Client: The target is a PepSY domain-containing protein from unclassified Hyphomicrobiales.

Target sequence: MQTQCATVFMMCAVSLAGFPDSSIAQQETCLSSNETREAVADKRAISPTAALRAARTSASGETLRARLCVHNGDLIYWVTLLTRSGKVGRVMVNAADGQVLEVR

Starting nanobody, numbered sequentially along the chain: QVQLQESGGGLVQAGGSLRLSCAASGSISRILFVGWYRQAPGKEREFVAGILRSGSTIYADSVKGRFTISRDNAKNTVYLQMNSLKPEDTAVYYCAVLLAPDDKSPTRYPPEKLYWGQGTQVTVSS

Folding the sequences together gives this model.
Amino acid sequence: MQTQCATVFMMCAVSLAGFPDSSIAQQETCLSSNETREAVADKRAISPTAALRAARTSASGETLRARLCVHNGDLIYWVTLLTRSGKVGRVMVNAADGQVLEVR
Amino acid sequence: QVQLQESGGGLVQAGGSLRLSCAASGSISRILFVGWYRQAPGKEREFVAGILRSGSTIYADSVKGRFTISRDNAKNTVYLQMNSLKPEDTAVYYCAVLLAPDDKSPTRYPPEKLYWGQGTQVTVSS
Repeated sequence: MQTQCATVFMMCAVSLAGFPDSSIAQQETCLSSNETREAVADKRAISPTAALRAARTSASGETLRARLCVHNGDLIYWVTLLTRSGKVGRVMVNAADGQVLEVR
Repeated sequence: QVQLQESGGGLVQAGGSLRLSCAASGSISRILFVGWYRQAPGKEREFVAGILRSGSTIYADSVKGRFTISRDNAKNTVYLQMNSLKPEDTAVYYCAVLLAPDDKSPTRYPPEKLYWGQGTQVTVSS
């Protein structure tokens, strides 16, 4: 059984034909581990550890991970945290200066 | 991908005990957190207990002292020991894992997600 969609990424832009769910199409583009290391070394971004610290000052919970992404042309960290009620929360941190931009 | 297999549910009298198991396979190195959640008929799904990659544990107030979460790393299995069960513990219990996305190459950002098991029924009779 052959399908024409076998060579198409799940991220096909045309959603009217049953492409990936809309949440994927709405996401920022995030850097790889190597690209993140390079951005930190080039001082374009604070370290992931500094981003975790910044997020902890603005939200309660266990910080689990910081991921460097491009948001509206700027470098930001999305910090994932787990609240005491077992819900997943997120904090957006400006990667240049560590300012908390949004808590979700 | 991660695959979850829950087991250990059933019918038990009040005051009794059950042990739930959640065996994980697949992309298990990316698991940040394993939790148990439950949903009683007509109620929202609620958190019960969880264990972080570090080994730290978290419990909902309603189960502290009665339930214990533990992990067997050799079997990639998380257990929920439920003691002193009450009729209000009756629910479908779900194992869930928080899975980090692969970060070896640039990707579109999906947030970390909870991936859910199929659930196992626990019924506590009076």

Consultant: All the structures and outcomes here are computed predictions, with no experimental confirmation.

Client: The first variant is L52R+D102L+D103N. The binder's Leu52, in CDR2, rests against target Glu62 and Leu64. In CDR3, Asp102 grazes target Arg67, while Asp103 hydrogen-bonds to target Ser33 and forms a salt bridge with Arg65. Is this a tighter or looser binder than our starting template?

Consultant: Far looser, by prediction, with no reliable placement on the target. Losing a hydrophobic contact and a salt bridge could both matter, but their effects can't be separated.

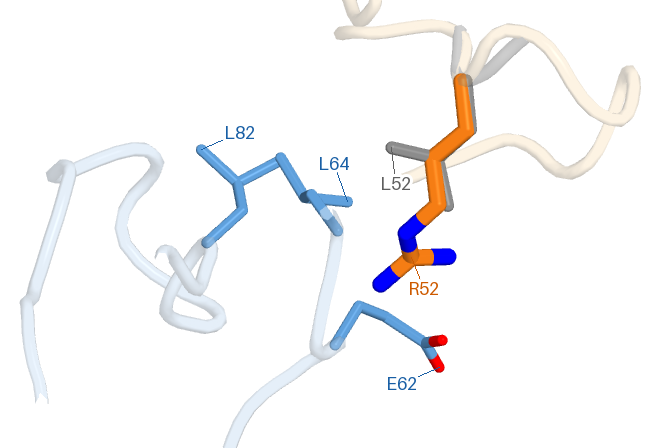
L52R with target Glu62, Leu64 and Leu82, overlaid on the template's pose, with the old side chain gray, the new one orange and target residues blue. Each close-up shows one of several predicted models, with close polar atoms joined by dashes; the text counts only contacts that most of the models share.

Client: In CDR3, Pro110 has no steady partner and Pro111 leans on target Arg90. Binder Glu112 forms salt bridges with target Arg65 and Arg90 and hydrogen-bonds to Thr80. Does P110G+P111D+E112D make a better binder?

Consultant: No, it's predicted to be about the same, so the template stays. Gly110 and Asp111 only brush the target. Asp112 loses the salt bridge to target Arg90 but still holds Arg65 and Thr80, so a shorter acid seems adequate here.

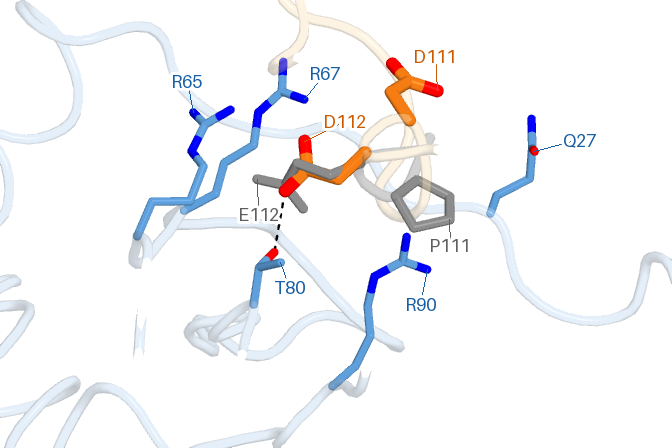
E112D and P111D with target Arg65, Arg67, Thr80 and Arg90.

Client: Say we engineer I58V into CDR2, where Ile58 lightly touches target Leu82 and Arg84. Gain, loss, or no real change?

Consultant: A predicted loss. Val58 keeps only the faint contact with target Leu82, though binder Asp61 gains a salt bridge to target Arg84. The contacts don't clearly explain the drop.

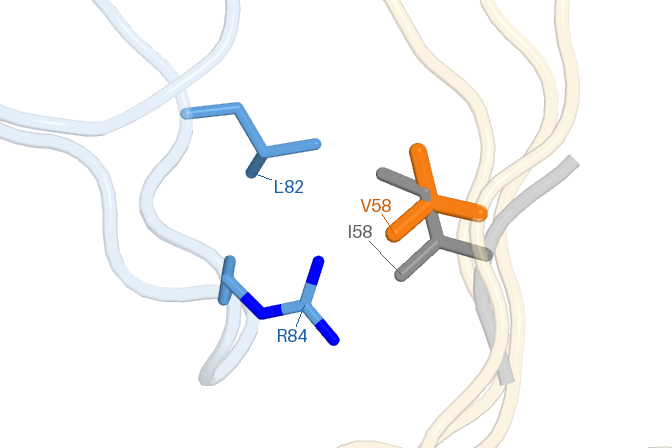
I58V with target Leu82 and Arg84.

Client: CDR3's Tyr109 lies against target Glu28 and Trp78 and hydrogen-bonds to Arg90, while binder Glu112 bridges target Arg65 and Arg90. Is Y109F+E112W tighter or looser than the template?

Consultant: Much looser in the prediction, and no credible complex emerges. Removing both the hydroxyl and the carboxylate probably deprives those arginines of polar partners.

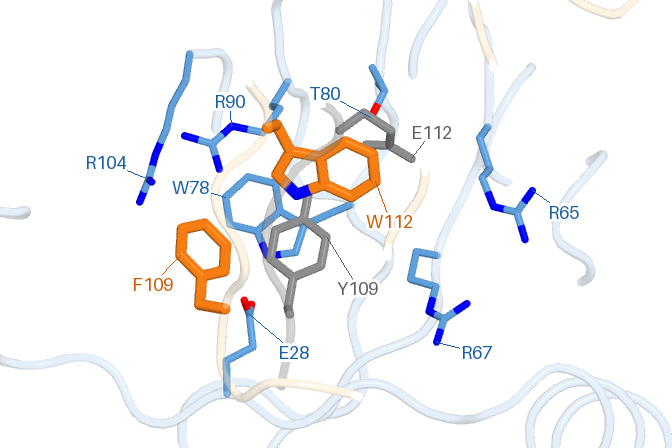
Y109F+E112W with target Glu28, Arg65, Trp78, Thr80 and Arg90.

Client: Also in CDR3, Leu98 contacts target Val88, Ala100 contacts target Arg65, and Pro106 skims target Cys30, Ser32 and Glu35. Does L98P+A100K+P106V improve the binder?

Consultant: No, it's predicted to be far worse, with no dependable pose. Moving prolines may reshape the loop, and lysine may repel the target's arginine.

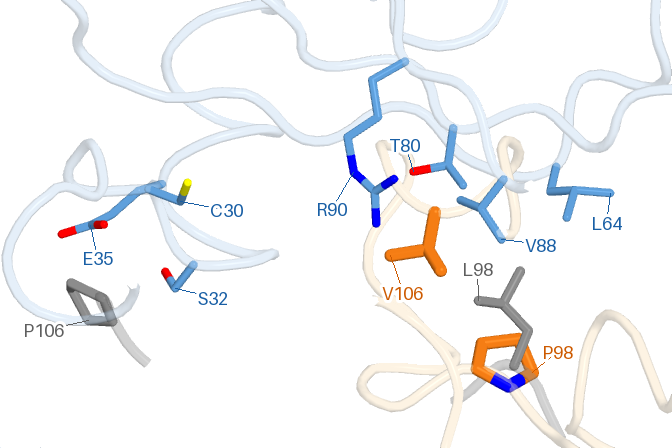
P106V and L98P on the template's pose, with target Cys30, Ser32, Glu35 and Val88.

Client: Suppose we make D102W alone, replacing the aspartate that grazes target Arg67. Gain, loss, or no real change?

Consultant: A loss in computed binding. Trp102 still only grazes that arginine, and binder Asp103 adds contact with target Ser32. The contacts offer little explanation; the aspartate's charge or its influence on loop shape may matter.

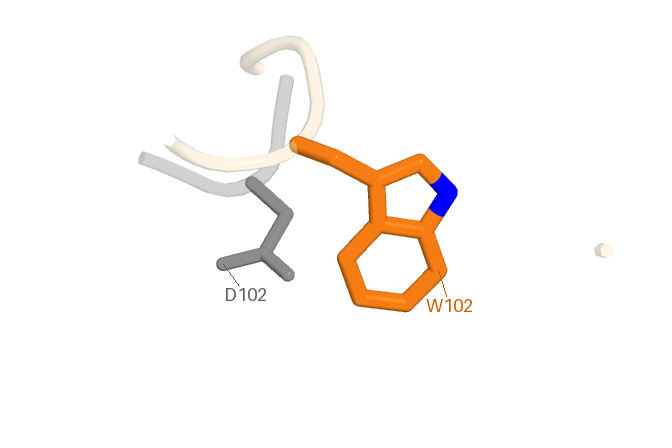
D102W, with no target residue near enough to draw.

Client: Binder Asp103 holds target Ser33 and Arg65, and CDR3's Thr107 pairs backbone to backbone with target Cys30. Is D103H+T107Y tighter or looser?

Consultant: Looser, as modelled. His103 has no stable contact, and Tyr107 merely brushes target Glu28 and Thr29. The larger side chains may keep the loop from lying close enough for its backbone hydrogen bonds.

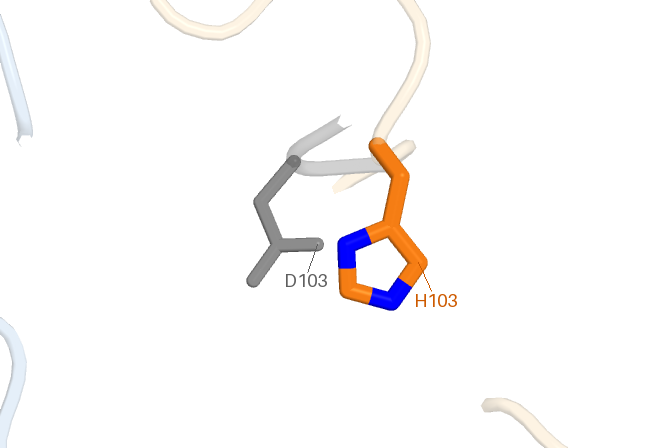
D103H, with the template overlaid on the new pose and no target residue near enough to draw.

Client: E112Q replaces only the binder glutamate that bridges target Arg65 and Arg90 and hydrogen-bonds to Thr80. Does that substitution make a better binder?

Consultant: No, it's predicted to make a far worse one, leaving no trustworthy pose. Glutamine is about the same size but neutral, which points to the negative charge as what those arginines need.

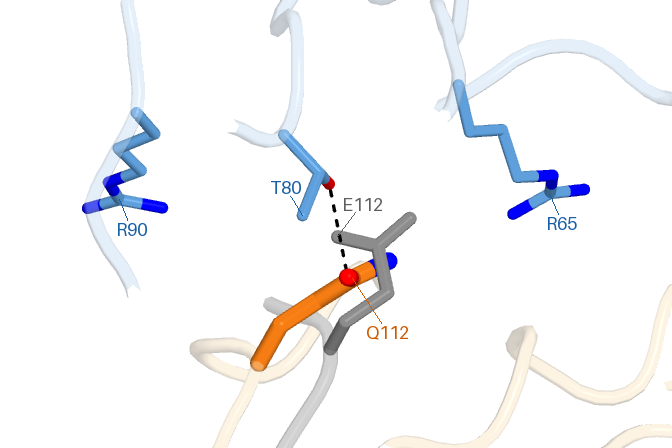
E112Q with target Arg65, Thr80 and Arg90.

Client: Say we engineer T107S into CDR3, where the threonine's backbone pairs with target Cys30. Gain, loss, or no real change?

Consultant: A predicted gain, and this variant becomes the template. Ser107 keeps the pairing and hydrogen-bonds to target Arg67, while binder Ile58 settles against target Glu62. Dropping the methyl group may let the hydroxyl sit more comfortably.

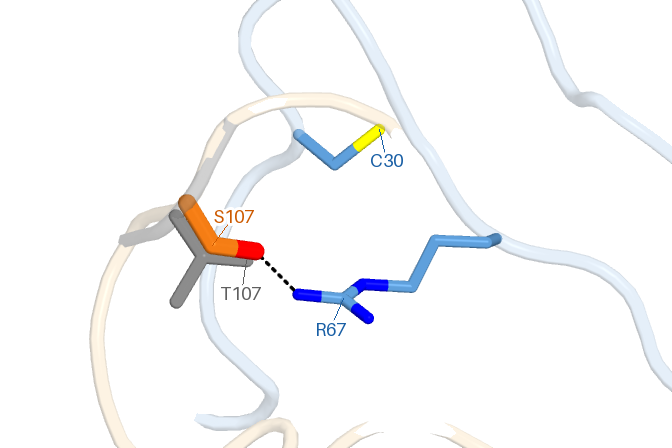
T107S with target Cys30 and Arg67.

Client: S107Q+E112Y replaces the serine bonded to target Cys30 and Arg67, and the glutamate between target Arg65 and Arg90. Tighter or looser than the new template?

Consultant: Far looser by prediction, with no convincing complex. Given E112Q, losing the charge could be enough, so glutamine's effect at 107 is unknown.

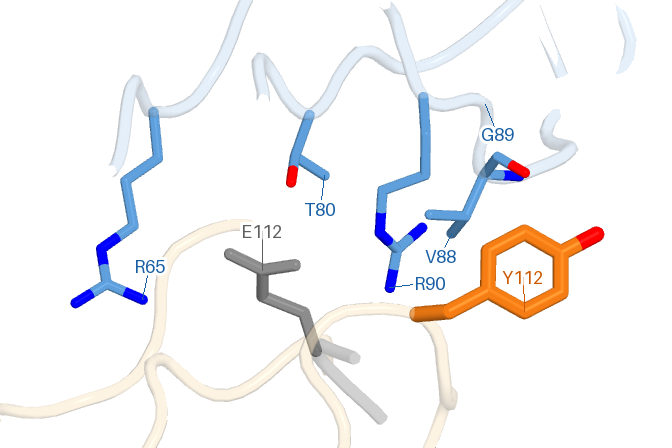
E112Y on the template's pose, with target Arg65, Thr80, Val88 and Arg90.

Client: In CDR3, Ala100 sits against target Arg65 and Lys104 skims target Ser32. Does A100G+K104S make a better binder?

Consultant: No, predicted binding is about the same, and neither substitution is kept. Gly100 and Ser104 touch the same partners lightly, suggesting that neither original side chain contributes much.

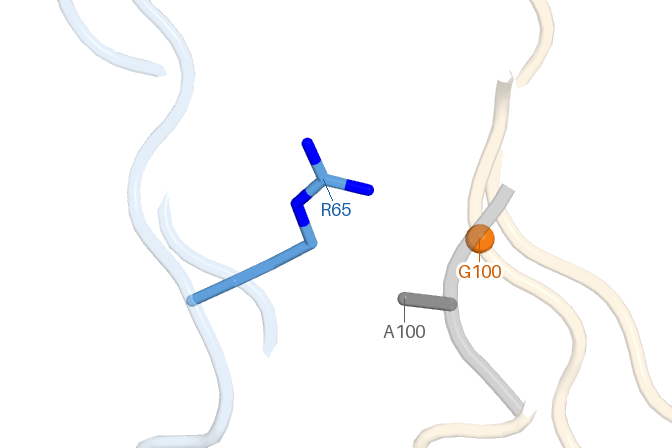
A100G with target Arg65.

Client: Say we introduce D102G, at the aspartate just reaching target Arg67. Gain, loss, or no real change?

Consultant: A predicted loss. Gly102 still grazes that arginine, but binder Asp103 loses its backbone pairing with target Ser33 and its salt bridge to Arg65. Binder Ser107 also loses its pairing with target Cys30. Since tryptophan fares worse too, Asp102 may help organize the loop.

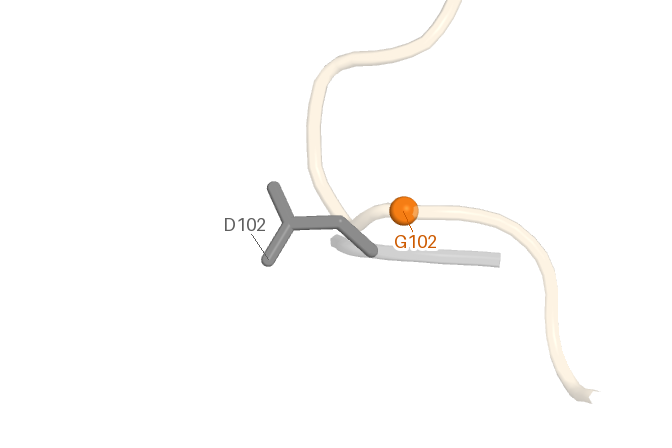
D102G, with no target residue close enough to show.

Client: Binder Ser105 brushes target Ser32 and Arg67, and binder Ser107 bonds to target Cys30 and Arg67. Is S105K+S107T tighter or looser?

Consultant: Neither; computed affinity roughly matches the template, which stays. Both positions keep their contacts, though binder Ile58 leaves target Glu62. Threonine also bonds to target Arg67 here, so that bond isn't unique to serine, and serine's advantage may depend on its neighbors.

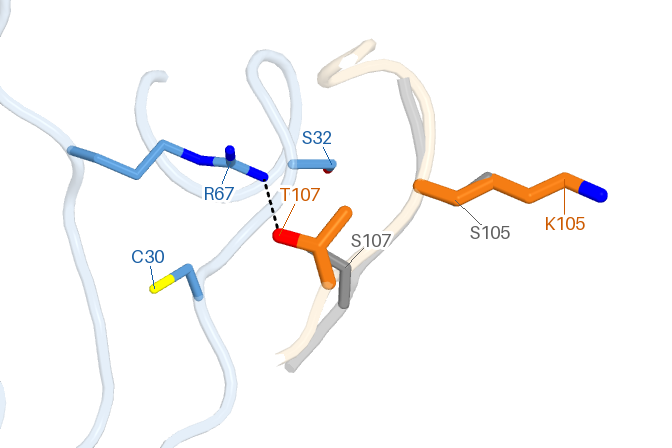
S105K+S107T with target Cys30, Ser32 and Arg67.

Client: In this template's CDR1, Leu32 rests on target Arg65 and Phe33 on target Leu82. Does L32A+F33I improve the binder?

Consultant: No, it's predicted to be much worse, without a reliable pose. Both side chains shrink, probably removing hydrophobic packing against the target's strands, though neither can be singled out.

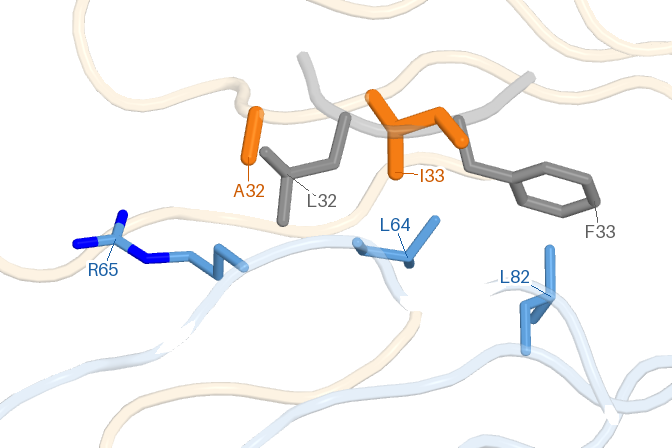
L32A+F33I with target Leu64, Arg65 and Leu82.

Client: In CDR2, Ser56 has no steady contact, while Ile58 lies against target Glu62 and Leu82. With S56K+I58V, is there a gain, a loss, or no real change?

Consultant: A predicted gain, and both join the template. Lys56 lies along target Glu62 and forms a salt bridge with it, while Val58 keeps contact with that glutamate. I58V alone is unfavorable in the starting design, so the new charge pair may be helping, though S56K is never tried alone.

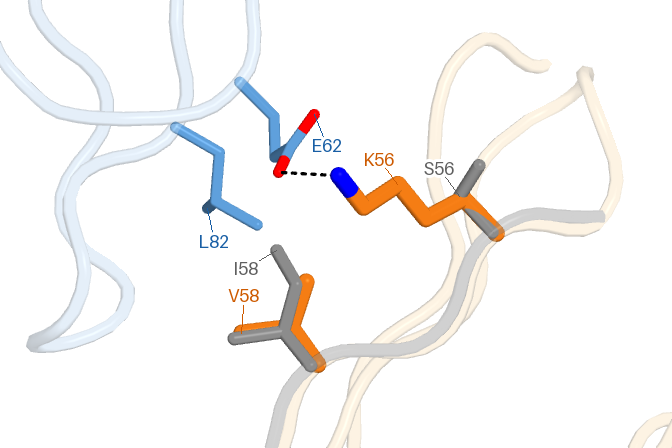
S56K+I58V with target Glu62 and Leu82.

Client: In CDR3, Arg108 now hydrogen-bonds to target Gln27, Pro111 only skims target Arg65, Arg67 and Arg90, and binder Leu114 has no stable partner. Is R108P+P111L+L114F tighter or looser?

Consultant: Tighter, as modelled, and it becomes the template. Pro108 only brushes target Glu28, but Leu111 presses on target Arg90, Phe114 on target Val88, and binder Pro110 on target Cys30. Added nonpolar packing and a reshaped loop may both help, though no substitution is isolated.

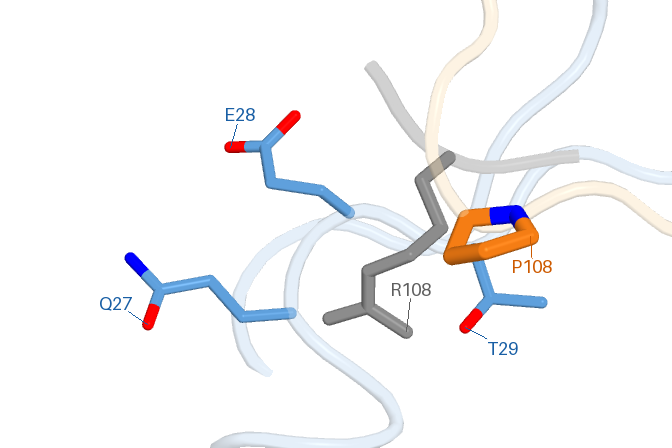
R108P with target Gln27, Glu28 and Thr29.

Client: Binder Leu32 contacts target Arg65, and binder Glu112 holds target Arg65, Thr80 and Arg90. Does L32Y+E112D make a better binder?

Consultant: No, a far worse one in the prediction. Tyr32 lies against target Leu64 and Arg65, while Asp112 bonds to target Thr80 but has neither salt bridge. Backbone bonds from binder Pro101 to target Arg65 and binder Asp103 to target Ser33 also disappear. Aspartate is tolerated in the earlier variant, so the tyrosine or the changed loop may keep it from reaching the arginines.

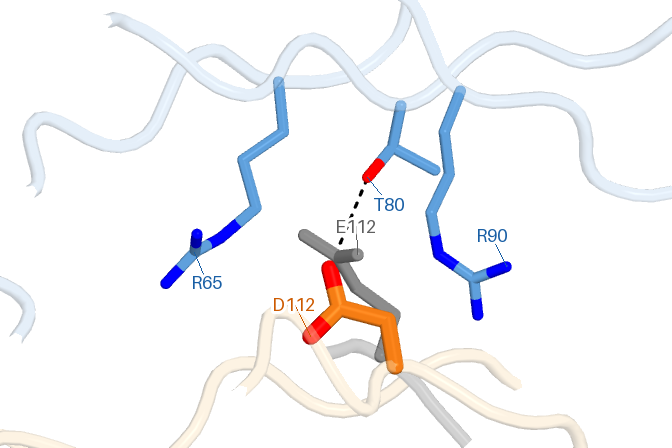
E112D with target Arg65, Thr80 and Arg90.

Client: Say we put A100P into CDR3, where alanine meets target Arg65. Gain, loss, or no real change?

Consultant: A modelled loss. Pro100 keeps that contact, but binder Pro101, Asp103 and Ser107 lose backbone bonds to target Arg65, Ser33 and Cys30, respectively. Proline's constrained backbone probably pulls the loop out of alignment.

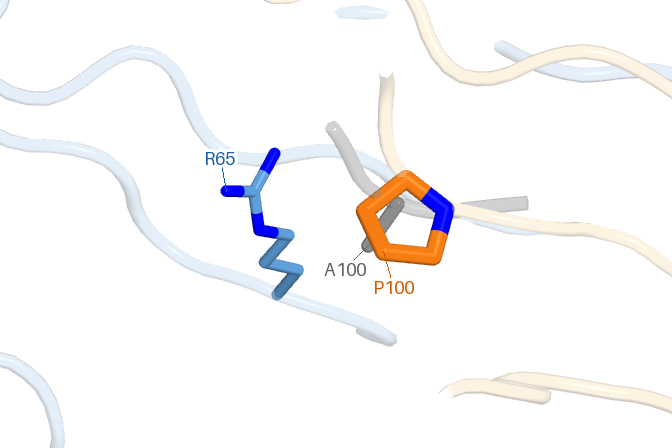
A100P with target Arg65.

Client: Binder Pro101 makes a backbone bond to target Arg65, Asp102 grazes target Arg67, and Glu112 bridges target Arg65 and Arg90. Is P101L+D102V+E112R tighter or looser?

Consultant: Far looser by prediction, and posed differently. Leu101 brushes target Lys43, Val102 has no steady partner, and Arg112 pairs with target Asp74 and contacts Leu75 and Ala96. Charge reversal probably makes the original arginine-rich site unfavorable.

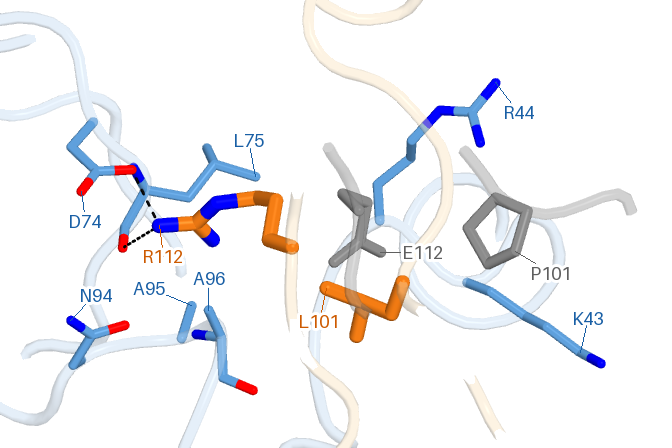
E112R and P101L, with the template overlaid on the new pose, near target Lys43, Asp74, Leu75 and Ala96.

Client: Which design is best overall?

Consultant: The one carrying S56K+I58V+T107S+R108P+P111L+L114F. It is predicted to bind far better than the start, with a confidently modelled interface.

Its sequence is: QVQLQESGGGLVQAGGSLRLSCAASGSISRILFVGWYRQAPGKEREFVAGILRSGKTVYADSVKGRFTISRDNAKNTVYLQMNSLKPEDTAVYYCAVLLAPDDKSPSPYPLEKFYWGQGTQVTVSS

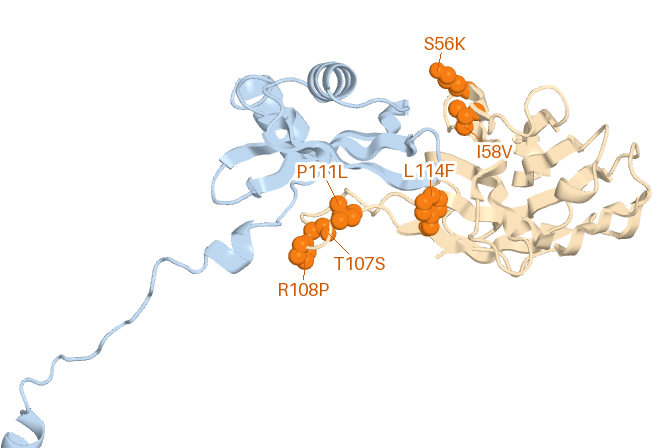
The final complex, with the target pale blue, the binder pale orange and the side chains that differ from the start as orange spheres.

Client: What does this target want from a binder?

Consultant: Above all, the predictions favor an acid at binder position 112, facing target Arg65, Thr80 and Arg90. Glutamate is safest, since aspartate holds up in only one setting. They also favor a CDR3 that keeps its backbone bonds to target Cys30, Ser33 and Arg65, with aspartates at 102 and 103 and a small hydroxyl residue at 107.

Around that, the favored design has hydrophobic packing: Leu32 on target Arg65, Phe33 on target Leu82, Leu52 on target Leu64, Leu111 on target Arg90, and Leu98 and Phe114 on target Val88. Lys56 supplies a positive partner for target Glu62. Support for these comes from combined substitutions, and framework Tyr37 and Phe47, which cover target Gly86, are untested.

The predictions argue against neutralizing or reversing the charge at 112, shrinking both CDR1 contacts, putting proline at 100, and placing bulky residues at 103 and 107 together. They also caution against replacing a residue like Asp102 just because it hardly contacts the target.